Interviewer: The target is ferroxidase from Nakaseomyces, possibly a single domain of it: MIRNILRRSAARVRIPVTSATCASRLVMSIRLATSTRYYSNGNEGGPAMTNGVQIPKEVLELPLQQYHQHSESFLEGLFDNLEELSENYPQHIPEVEYSHGVMSLTVAGVGTYVINKQPPNKQIWLSSPNSGPNRFDLYKGEWISLRNNETLLSVLDKELHDALPNDAEFKVESDQ

The starting design is a 64-residue minibinder: QEEEEEKEEKREEYLFYLRLFVKLFLEEIEKRAKSGSMSPEAAAKMLLALIEFVIDNLKPLANQ

The predicted pose of the binder on its target:
């Protein structure tokens, strides 16, 4: 999967004018946002300014080795669960892949989810075609979004129940 | 030397997963927009969400 994606970029013949134009505007917007960061009022709740959420100490101090152990165990268990779900509903979930810390989940009528490790941040990132990008930290034994306290499992469980038949009986989980 | 090598490995790993995440997200949004399963307004919201996601992940790094 990953190698084929890289080759696909090299095989393109068309001129990607629209994509290149969008990327250039995104980079310019990011630079402008960075420049305006110098306007600090000092009334914005102290040194941690992002989202207004303080990061728990146990999240910040998670050892990298434990991160790898927990994230690999979680992703392997999740993959086994999703593979079983795909076997039970092959027309709704035609493909699930997991390799090199990257999982892809294809859901008919919705699109492709990507779930991957981000080891330097000790996080797991989710690209949902339905709910957009999100990141999850290991907190109290679960992979949790510190922004809204949702778990990665609960996000997938909700979105897959919306995508599969109403009478489908399953739970998205990562059993060992 | 070990510290520099470990720091470079972490940076390369971060960039590998970041580039892959952004590439796959954008490809998915483009695919859905072309098929008509995602409106232009929804696609714009997703692109803005990606920008905000990237910015939020850069803020902790900028403070170090």
């Amino acid at each position: 999967m990953i190698r084929n994606i890289l080759r696909r970029s090299a095989a393109r013949v068309r001129i990607p004018v629209t994509s290149a134009t969008c990327a250039s505007r995104l980079v310019m917007s990011i630079r402008l946002a960075t420049s305006t960061r110098y306007y600090s009022n000092g009334n914005e709740g102290g040194p941690a300014m992002t989202n207004g959420v303080q990061i728990p100490k146990e999240v910040l101090e998670l050892p990298l080795q434990q991160y790898h152990q927990h994230s690999e165990s979680f992703l392997e268990g999740l993959f086994d669960n999703l593979e079983e779900l795909s076997e039970n509903y092959p027309q709704h979930i035609p493909e699930v892949e997991y390799s090199h810390g990257v999982m892809s989940l294809t859901v008919a009528g919705v699109g492709t989810y990507v779930i991957n490790k981000q080891p330097p941040n000790k996080q797991i990132w989710l690209s949902s075609p339905n709910s957009g990008p999100n990141r999850f930290d290991l907190y109290k034994g679960e992979w949790i979004s510190l922004r809204n306290n949702e778990t990665l499992l609960s996000v997938l469980d909700k979105e897959l129940h919306d995508a599969l038949p109403n009478d489908a009986e399953f739970k998205v989980e990562s059993d060992q | 030397q070990e510290e520099e090598e470990e720091k470079e490995e972490k940076r390369e790993e971060y960039l590998f997963y970041l580039r892959l995440f952004v590439k796959l997200f954008l490809e998915e949004i483009e695919k859905r927009a072309k098929s008509g399963s995602m409106s232009p307004e929804a696609a714009a919201k997703m692109l803005l969400a990606l920008i905000e996601f990237v910015i939020d992940n850069l803020k902790p790094l900028a403070n170090q």

Designer: Every structure and outcome here is a computed prediction, untested by experiment.

Interviewer: Do the binder edits E13I and F53V together reduce its hold on the target?

Designer: Yes, the predicted hold is greatly reduced, so the start remains the working design. Glu13 lies against the target's Pro119 and Pro120, and Phe53 against its Trp125, Pro133, Asn134 and Arg135. The variant has no reliable placement. Valine may be too small for that broad patch, though either edit could be responsible.

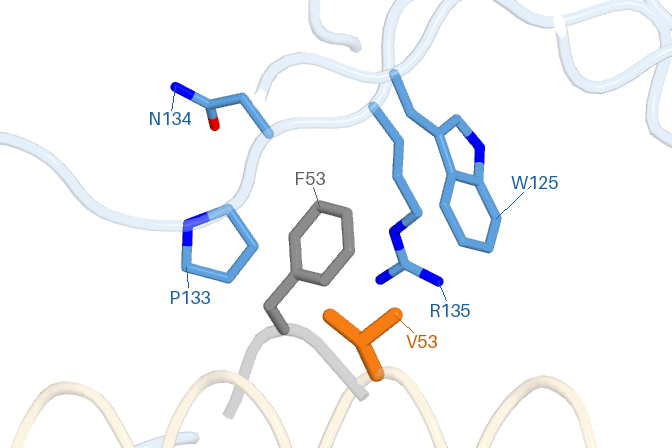
F53V beside the target's Trp125, Pro133 and Arg135, with the old side chain gray, the new one orange and target residues blue. Each close-up shows one of several predicted models, with close polar atoms joined by dashes; the text counts only contacts that most of the models share.

Interviewer: Rate K10M with R32W as positive, negative or null for affinity.

Designer: Strongly negative, by prediction, so both are dropped. Lys10 only grazes the target's Pro120, but Arg32 hydrogen-bonds to the target backbone at Val110 and Pro129. No dependable pose emerges. Tryptophan lacks arginine's flexible reach and multiple donors, which may explain the loss.

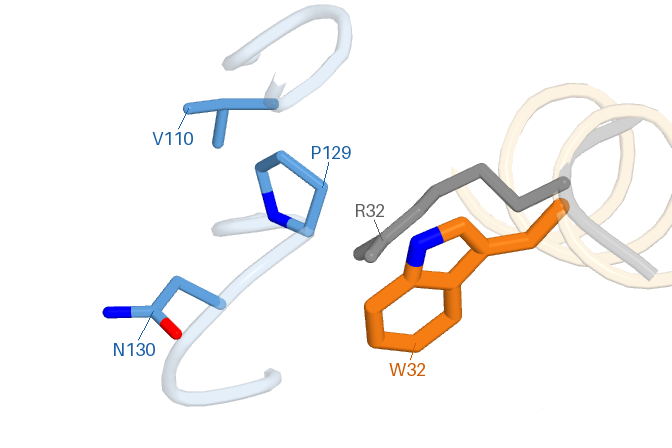
R32W near the target's Val110, Pro129 and Asn130.

Interviewer: Say what F21H, F25N, L50Y and F53Y do to the interaction.

Designer: They are predicted to loosen it severely, and none is kept. The three phenylalanines cover the target from Trp125 to Arg135, all meeting Pro133, which Leu50 brushes. The variant finds no convincing pose. Making so much of a hydrophobic face more polar is probably costly, but I can't single out one edit.

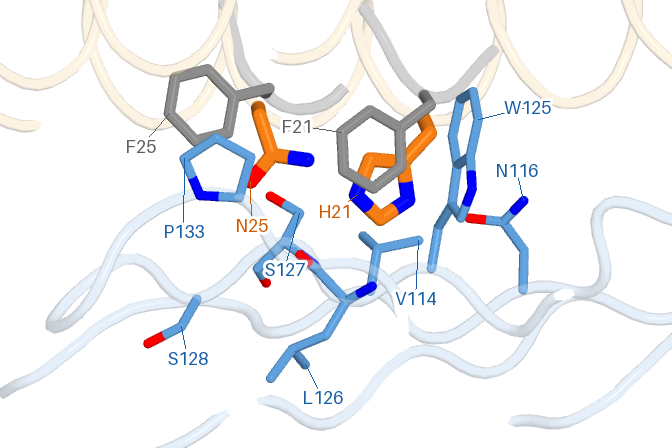
F21H and F25N by the target's Trp125, Ser127 and Pro133.

Interviewer: With F25Y and A62K, what outcome for binding would you anticipate?

Designer: A predicted improvement, and this becomes the working design. Tyr25 keeps phenylalanine's contacts with the target's Ser127, Gly132 and Pro133, while position 62 makes no lasting contact before or after. The pose shifts, moving the binder's Met46 from the target's Asn130 to Pro129. A ring with a hydroxyl may suit this partly polar patch, though the contacts don't establish which edit helps.

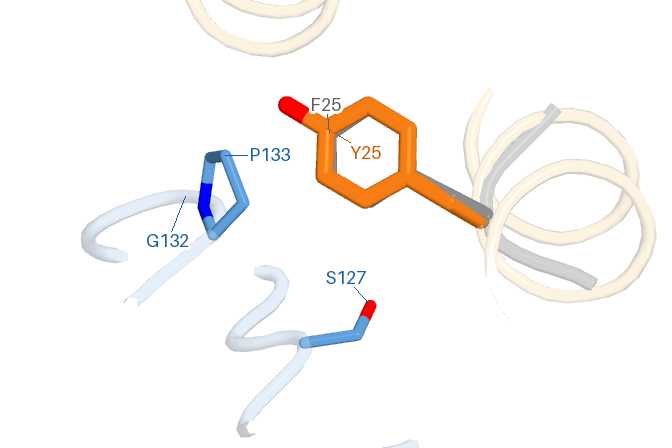
F25Y against the target's Ser127, Gly132 and Pro133.

Interviewer: Do E8W and L20V weaken the hold?

Designer: No, the modelled hold is about the same, so the working design stays. Trp8 reaches the target's Arg7, where glutamate had no stable partner, and Val20 rests on the target's Val102, which leucine only skimmed. The pose shifts, and the binder's Tyr14 and Tyr17 gain hydrogen bonds. These extra contacts bring no net benefit.

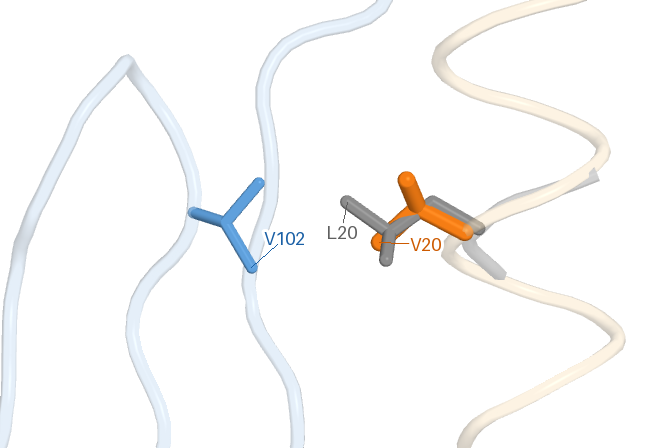
L20V next to the target's Val102.

Interviewer: How do you rate L15Q, F21V, F53M and L58V for affinity?

Designer: Very negative, the predictions say, and all are discarded. Leu15 and Leu58 have no consistent target contact, whereas Phe21 and Phe53 both press on the target's Trp125 and Pro133. The variant cannot be placed reliably. Losing both flat rings is the likeliest cause, although the leucine edits could also disturb the binder's own helices.

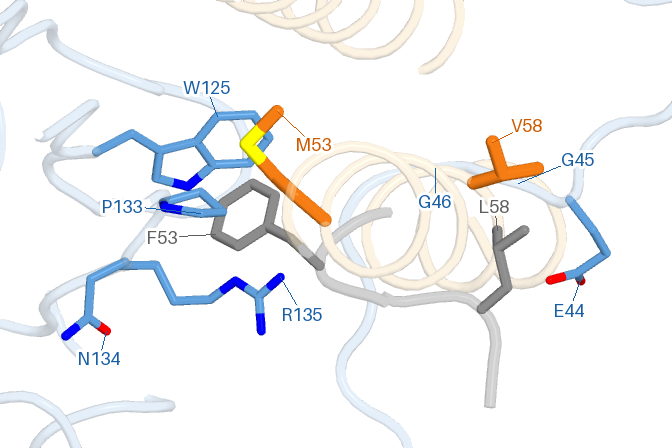
F53M and L58V, with the target's Gly45, Trp125, Pro133 and Arg135.

Interviewer: What do R19E and Y25Q do to the interaction?

Designer: They loosen it sharply in the model, so we keep Arg19 and Tyr25. Arg19 has no regular partner on the target, while Tyr25 covers its Ser127, Gly132 and Pro133. No credible pose remains. Glutamine offers polarity without a ring, so I suspect the ring matters, but the charge reversal at 19 may contribute.

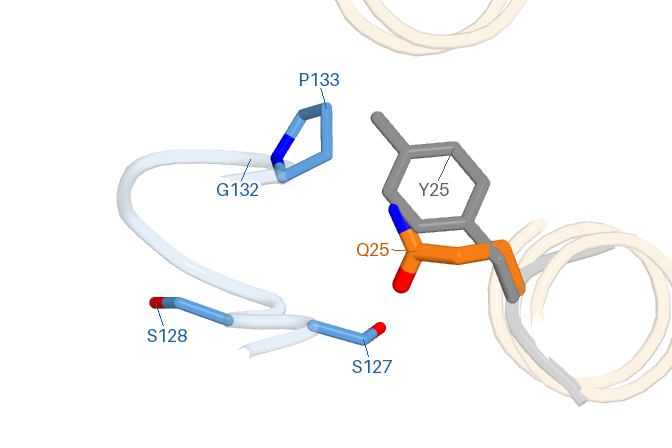
Y25Q near the target's Ser127, Gly132 and Pro133.

Interviewer: What would you expect from Y14F, K59E, P60E and L61Y?

Designer: Better predicted binding, and all four enter the working design. Phe14 retains tyrosine's contacts with the target's Gln118, Pro120, Asn121 and Trp125. Glu60 forms a salt bridge with the target's Arg135, where proline merely brushed Thr50. Glu59 loses a faint contact with that threonine, and Tyr61 newly grazes the target's Pro120 and Asn121. The pose also shifts, bringing the binder's Ile51 onto the target's Ile30. The charge pairing looks attractive, but this design cannot apportion credit.

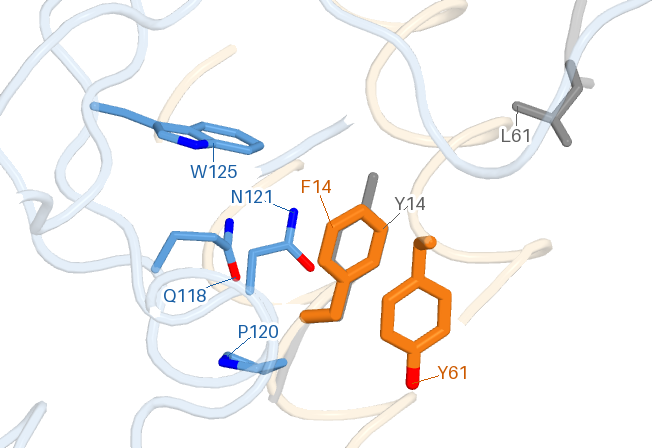
Y14F and L61Y around the target's Gln118, Pro120, Asn121 and Trp125.

Interviewer: Do F16W and F53A reduce the hold?

Designer: Yes, the computed hold falls steeply, and neither is retained. Phe16 sits on the target's Ser9, and Phe53 spans its Trp125, Pro133, Asn134 and Arg135. The variant has no trustworthy pose. Alanine would leave that patch largely uncovered, although a bulky tryptophan at 16 might interfere too.

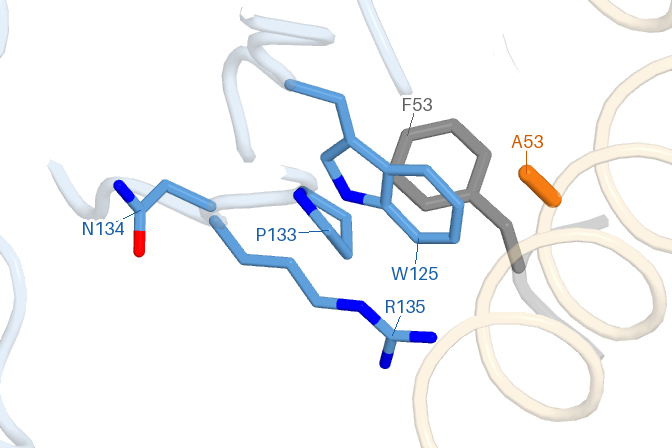
F53A facing the target's Trp125, Pro133, Asn134 and Arg135.

Interviewer: Rate F14L, F16S, L26V and E30Q for affinity.

Designer: Negative, by prediction, so the working design stands. Leu14 keeps only the target's Pro120, giving up Gln118, Asn121 and Trp125. Ser16 loses the target's Ser9, Val26 loses its Ile15 and Pro16, and position 30 stays out of contact. In the shifted pose, the binder's Asn57 gains a hydrogen bond to the target's Asn121, but that apparently cannot offset the packing lost with smaller side chains.

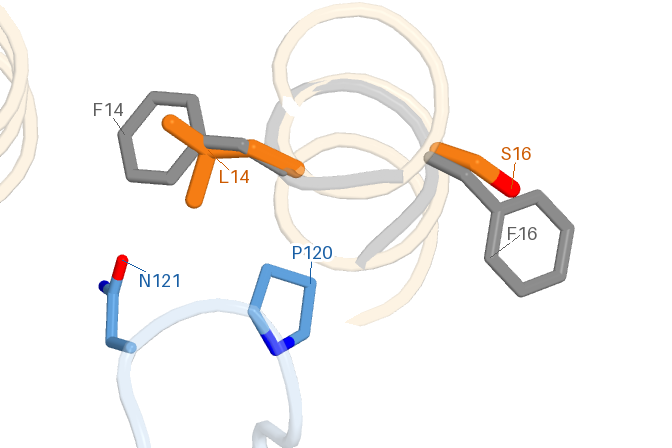
F14L and F16S, with the target's Pro120 and Asn121.

Interviewer: What does E60S do to the interaction?

Designer: Nothing notable; it is predicted to hold, and Glu60 stays. Serine gives up the salt bridge and hardly reaches the target's Arg135. So that bridge seems dispensable here, and it is unlikely to explain the earlier gain by itself. Exposed charge pairs often add little, because water competes for both partners.

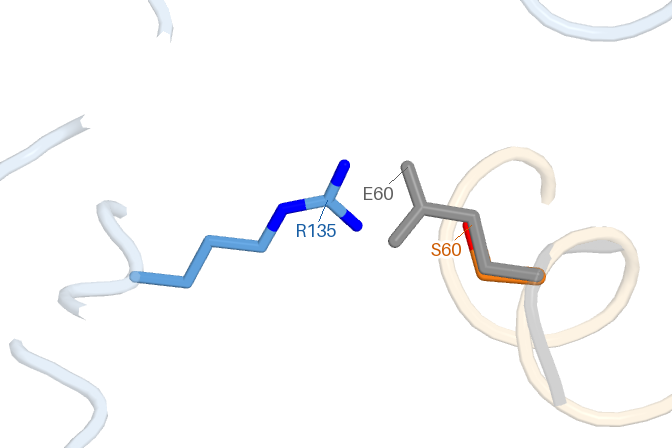
E60S beside the target's Arg135.

Interviewer: What would you anticipate for E52D?

Designer: Essentially no change in predicted binding, so we keep Glu52. It skims the target's Ala33, while the shorter aspartate skims Thr34 and Tyr38. The pose shifts and the binder's Ile51 leaves the target's Ile30, suggesting that these peripheral contacts carry little weight.

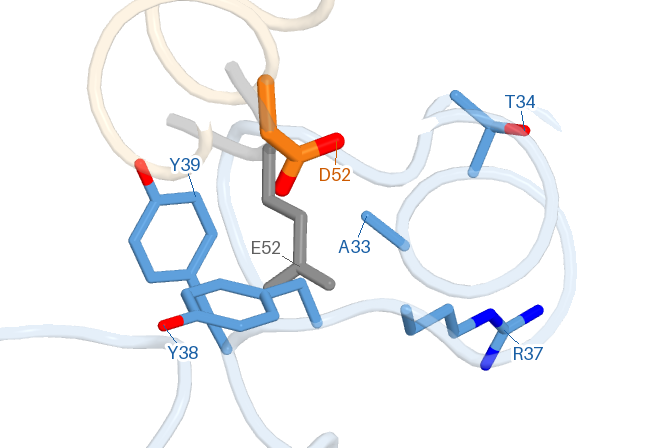
E52D near the target's Ala33, Thr34 and Tyr38.

Interviewer: Does N57S weaken the hold?

Designer: No, the predicted hold becomes firmer, and Ser57 joins the working design. Asparagine lies on the target's Trp125 and Arg135, hydrogen-bonding to the latter. Serine keeps Trp125, releases Arg135 and makes a backbone hydrogen bond with the target's Asn121. Elsewhere, the binder's Asp56 gains a salt bridge to Arg135, while its Glu60 and Phe14 gain hydrogen bonds to the target's Gln123 and Gln118, respectively. This lone edit earns the credit, probably because a smaller side chain lets its neighbors settle closer.

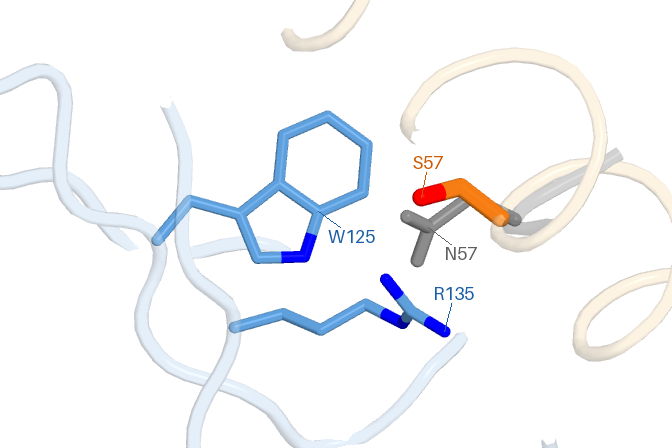
N57S beside the target's Trp125 and Arg135.

Interviewer: Are F53H and S57G positive, negative or null for affinity?

Designer: Null, most likely, in the model, and neither is adopted. His53 keeps all of phenylalanine's partners and adds a hydrogen bond to the target's Arg135. Gly57 keeps the backbone bond to the target's Asn121 but loses Trp125, and the binder's Gln64 loses its hydrogen bonds to the target's Pro120 and Asn121. Position 53 can evidently take a polar ring in this setting, so its flat shape may matter most.

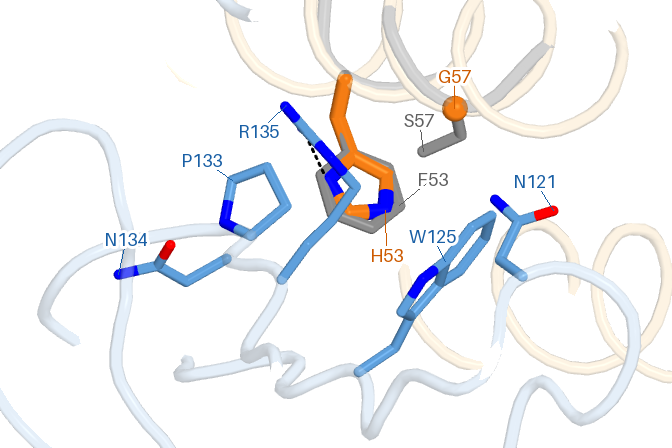
F53H and S57G among the target's Asn121, Trp125, Pro133 and Arg135.

Interviewer: Say what E9A and E28N do to the interaction.

Designer: The computed interaction holds about level, so the working design is unchanged. Position 9 has no persistent contact either way. As the pose shifts, Asn28 loses glutamate's contacts with the target's Gly111 and Pro129, but still touches Thr112 and hydrogen-bonds to its backbone. That bond apparently needs no negative charge.

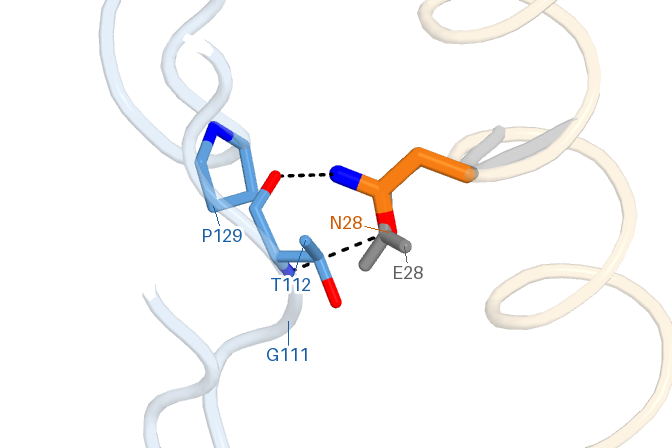
E28N by the target's Gly111, Thr112 and Pro129.

Interviewer: What outcome do you expect from A49M, S57N, K62A and N63Q?

Designer: A decline in predicted binding, so none carries forward. Met49 meets the target's Pro133 as alanine does, while positions 62 and 63 lose faint contacts. Asn57 reclaims the target's Arg135 and gives up the backbone bond to Asn121. The pose shifts, the binder's Asp56 loses its salt bridge, and Phe14 loses both its bond to the target's Gln118 and its contact with Trp125. This largely undoes what N57S brought, which points to position 57 without clearing the other edits.

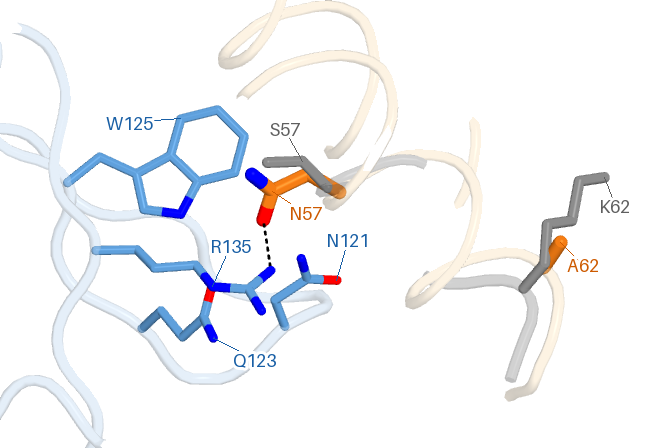
S57N and K62A, with the target's Asn121, Gln123, Trp125 and Arg135.

Interviewer: Do E8K, K10R, E28D and A49K reduce the hold?

Designer: No, the predicted hold is about the same, and the working design stays. Arg10 and Lys49 keep their predecessors' packing and add hydrogen bonds to the target backbone at Pro120 and Ser131, respectively. Asp28 retains the bond to the target's Thr112 but leaves Gly111 and Pro129, and Lys8 loses a slight contact with its Thr18. The pose shifts, costing the binder its Asp56 salt bridge and Gln64 hydrogen bonds. Gains and losses may cancel.

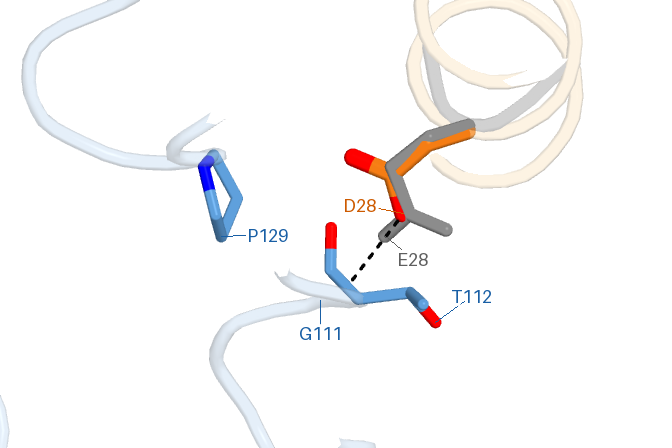
E28D by the target's Gly111, Thr112 and Pro129.

Interviewer: Which design is best overall?

Designer: The one combining Y14F, F25Y, N57S, K59E, P60E, L61Y and A62K. It is predicted to bind far better than the start, with a confidently modelled interface. Its sequence is: QEEEEEKEEKREEFLFYLRLFVKLYLEEIEKRAKSGSMSPEAAAKMLLALIEFVIDSLEEYKNQ

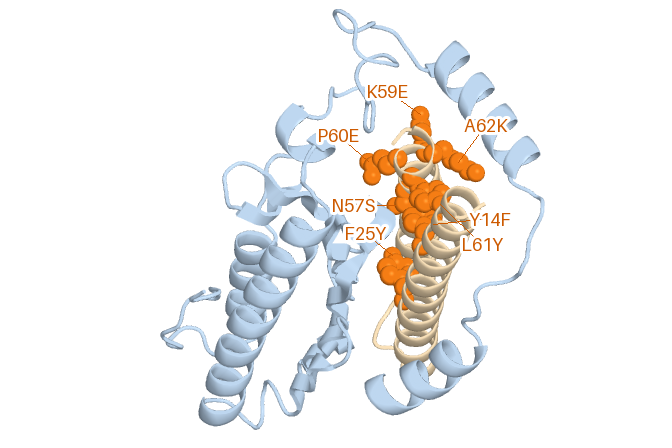
The final complex, with the target pale blue, the binder pale orange and side chains that differ from the start as orange spheres.

Interviewer: What does this target want from a binder?

Designer: The predictions favor flat rings over the target's Trp125 and Pro133 and the residues around them. In the binder, that means phenylalanine or tyrosine at 14, phenylalanine at 21, tyrosine or phenylalanine at 25, and phenylalanine at 53, where histidine is also tolerated alongside Gly57. Every design that removes one of these rings fares worse, though each also carries other edits.

The clearest single preference is serine over asparagine at binder position 57, which seems to leave the target's Arg135 available to Asp56. At the other end of the interface, the predictions support keeping Arg32 and a polar residue at 28, both hydrogen-bonded to the target backbone; glutamate, aspartate and asparagine all serve at 28.

Avoid trading the rings for small or flexible side chains, or making the whole aromatic face more polar at once. Expect little from extra contacts at the rim, where several designs gain or lose them without changing predicted binding.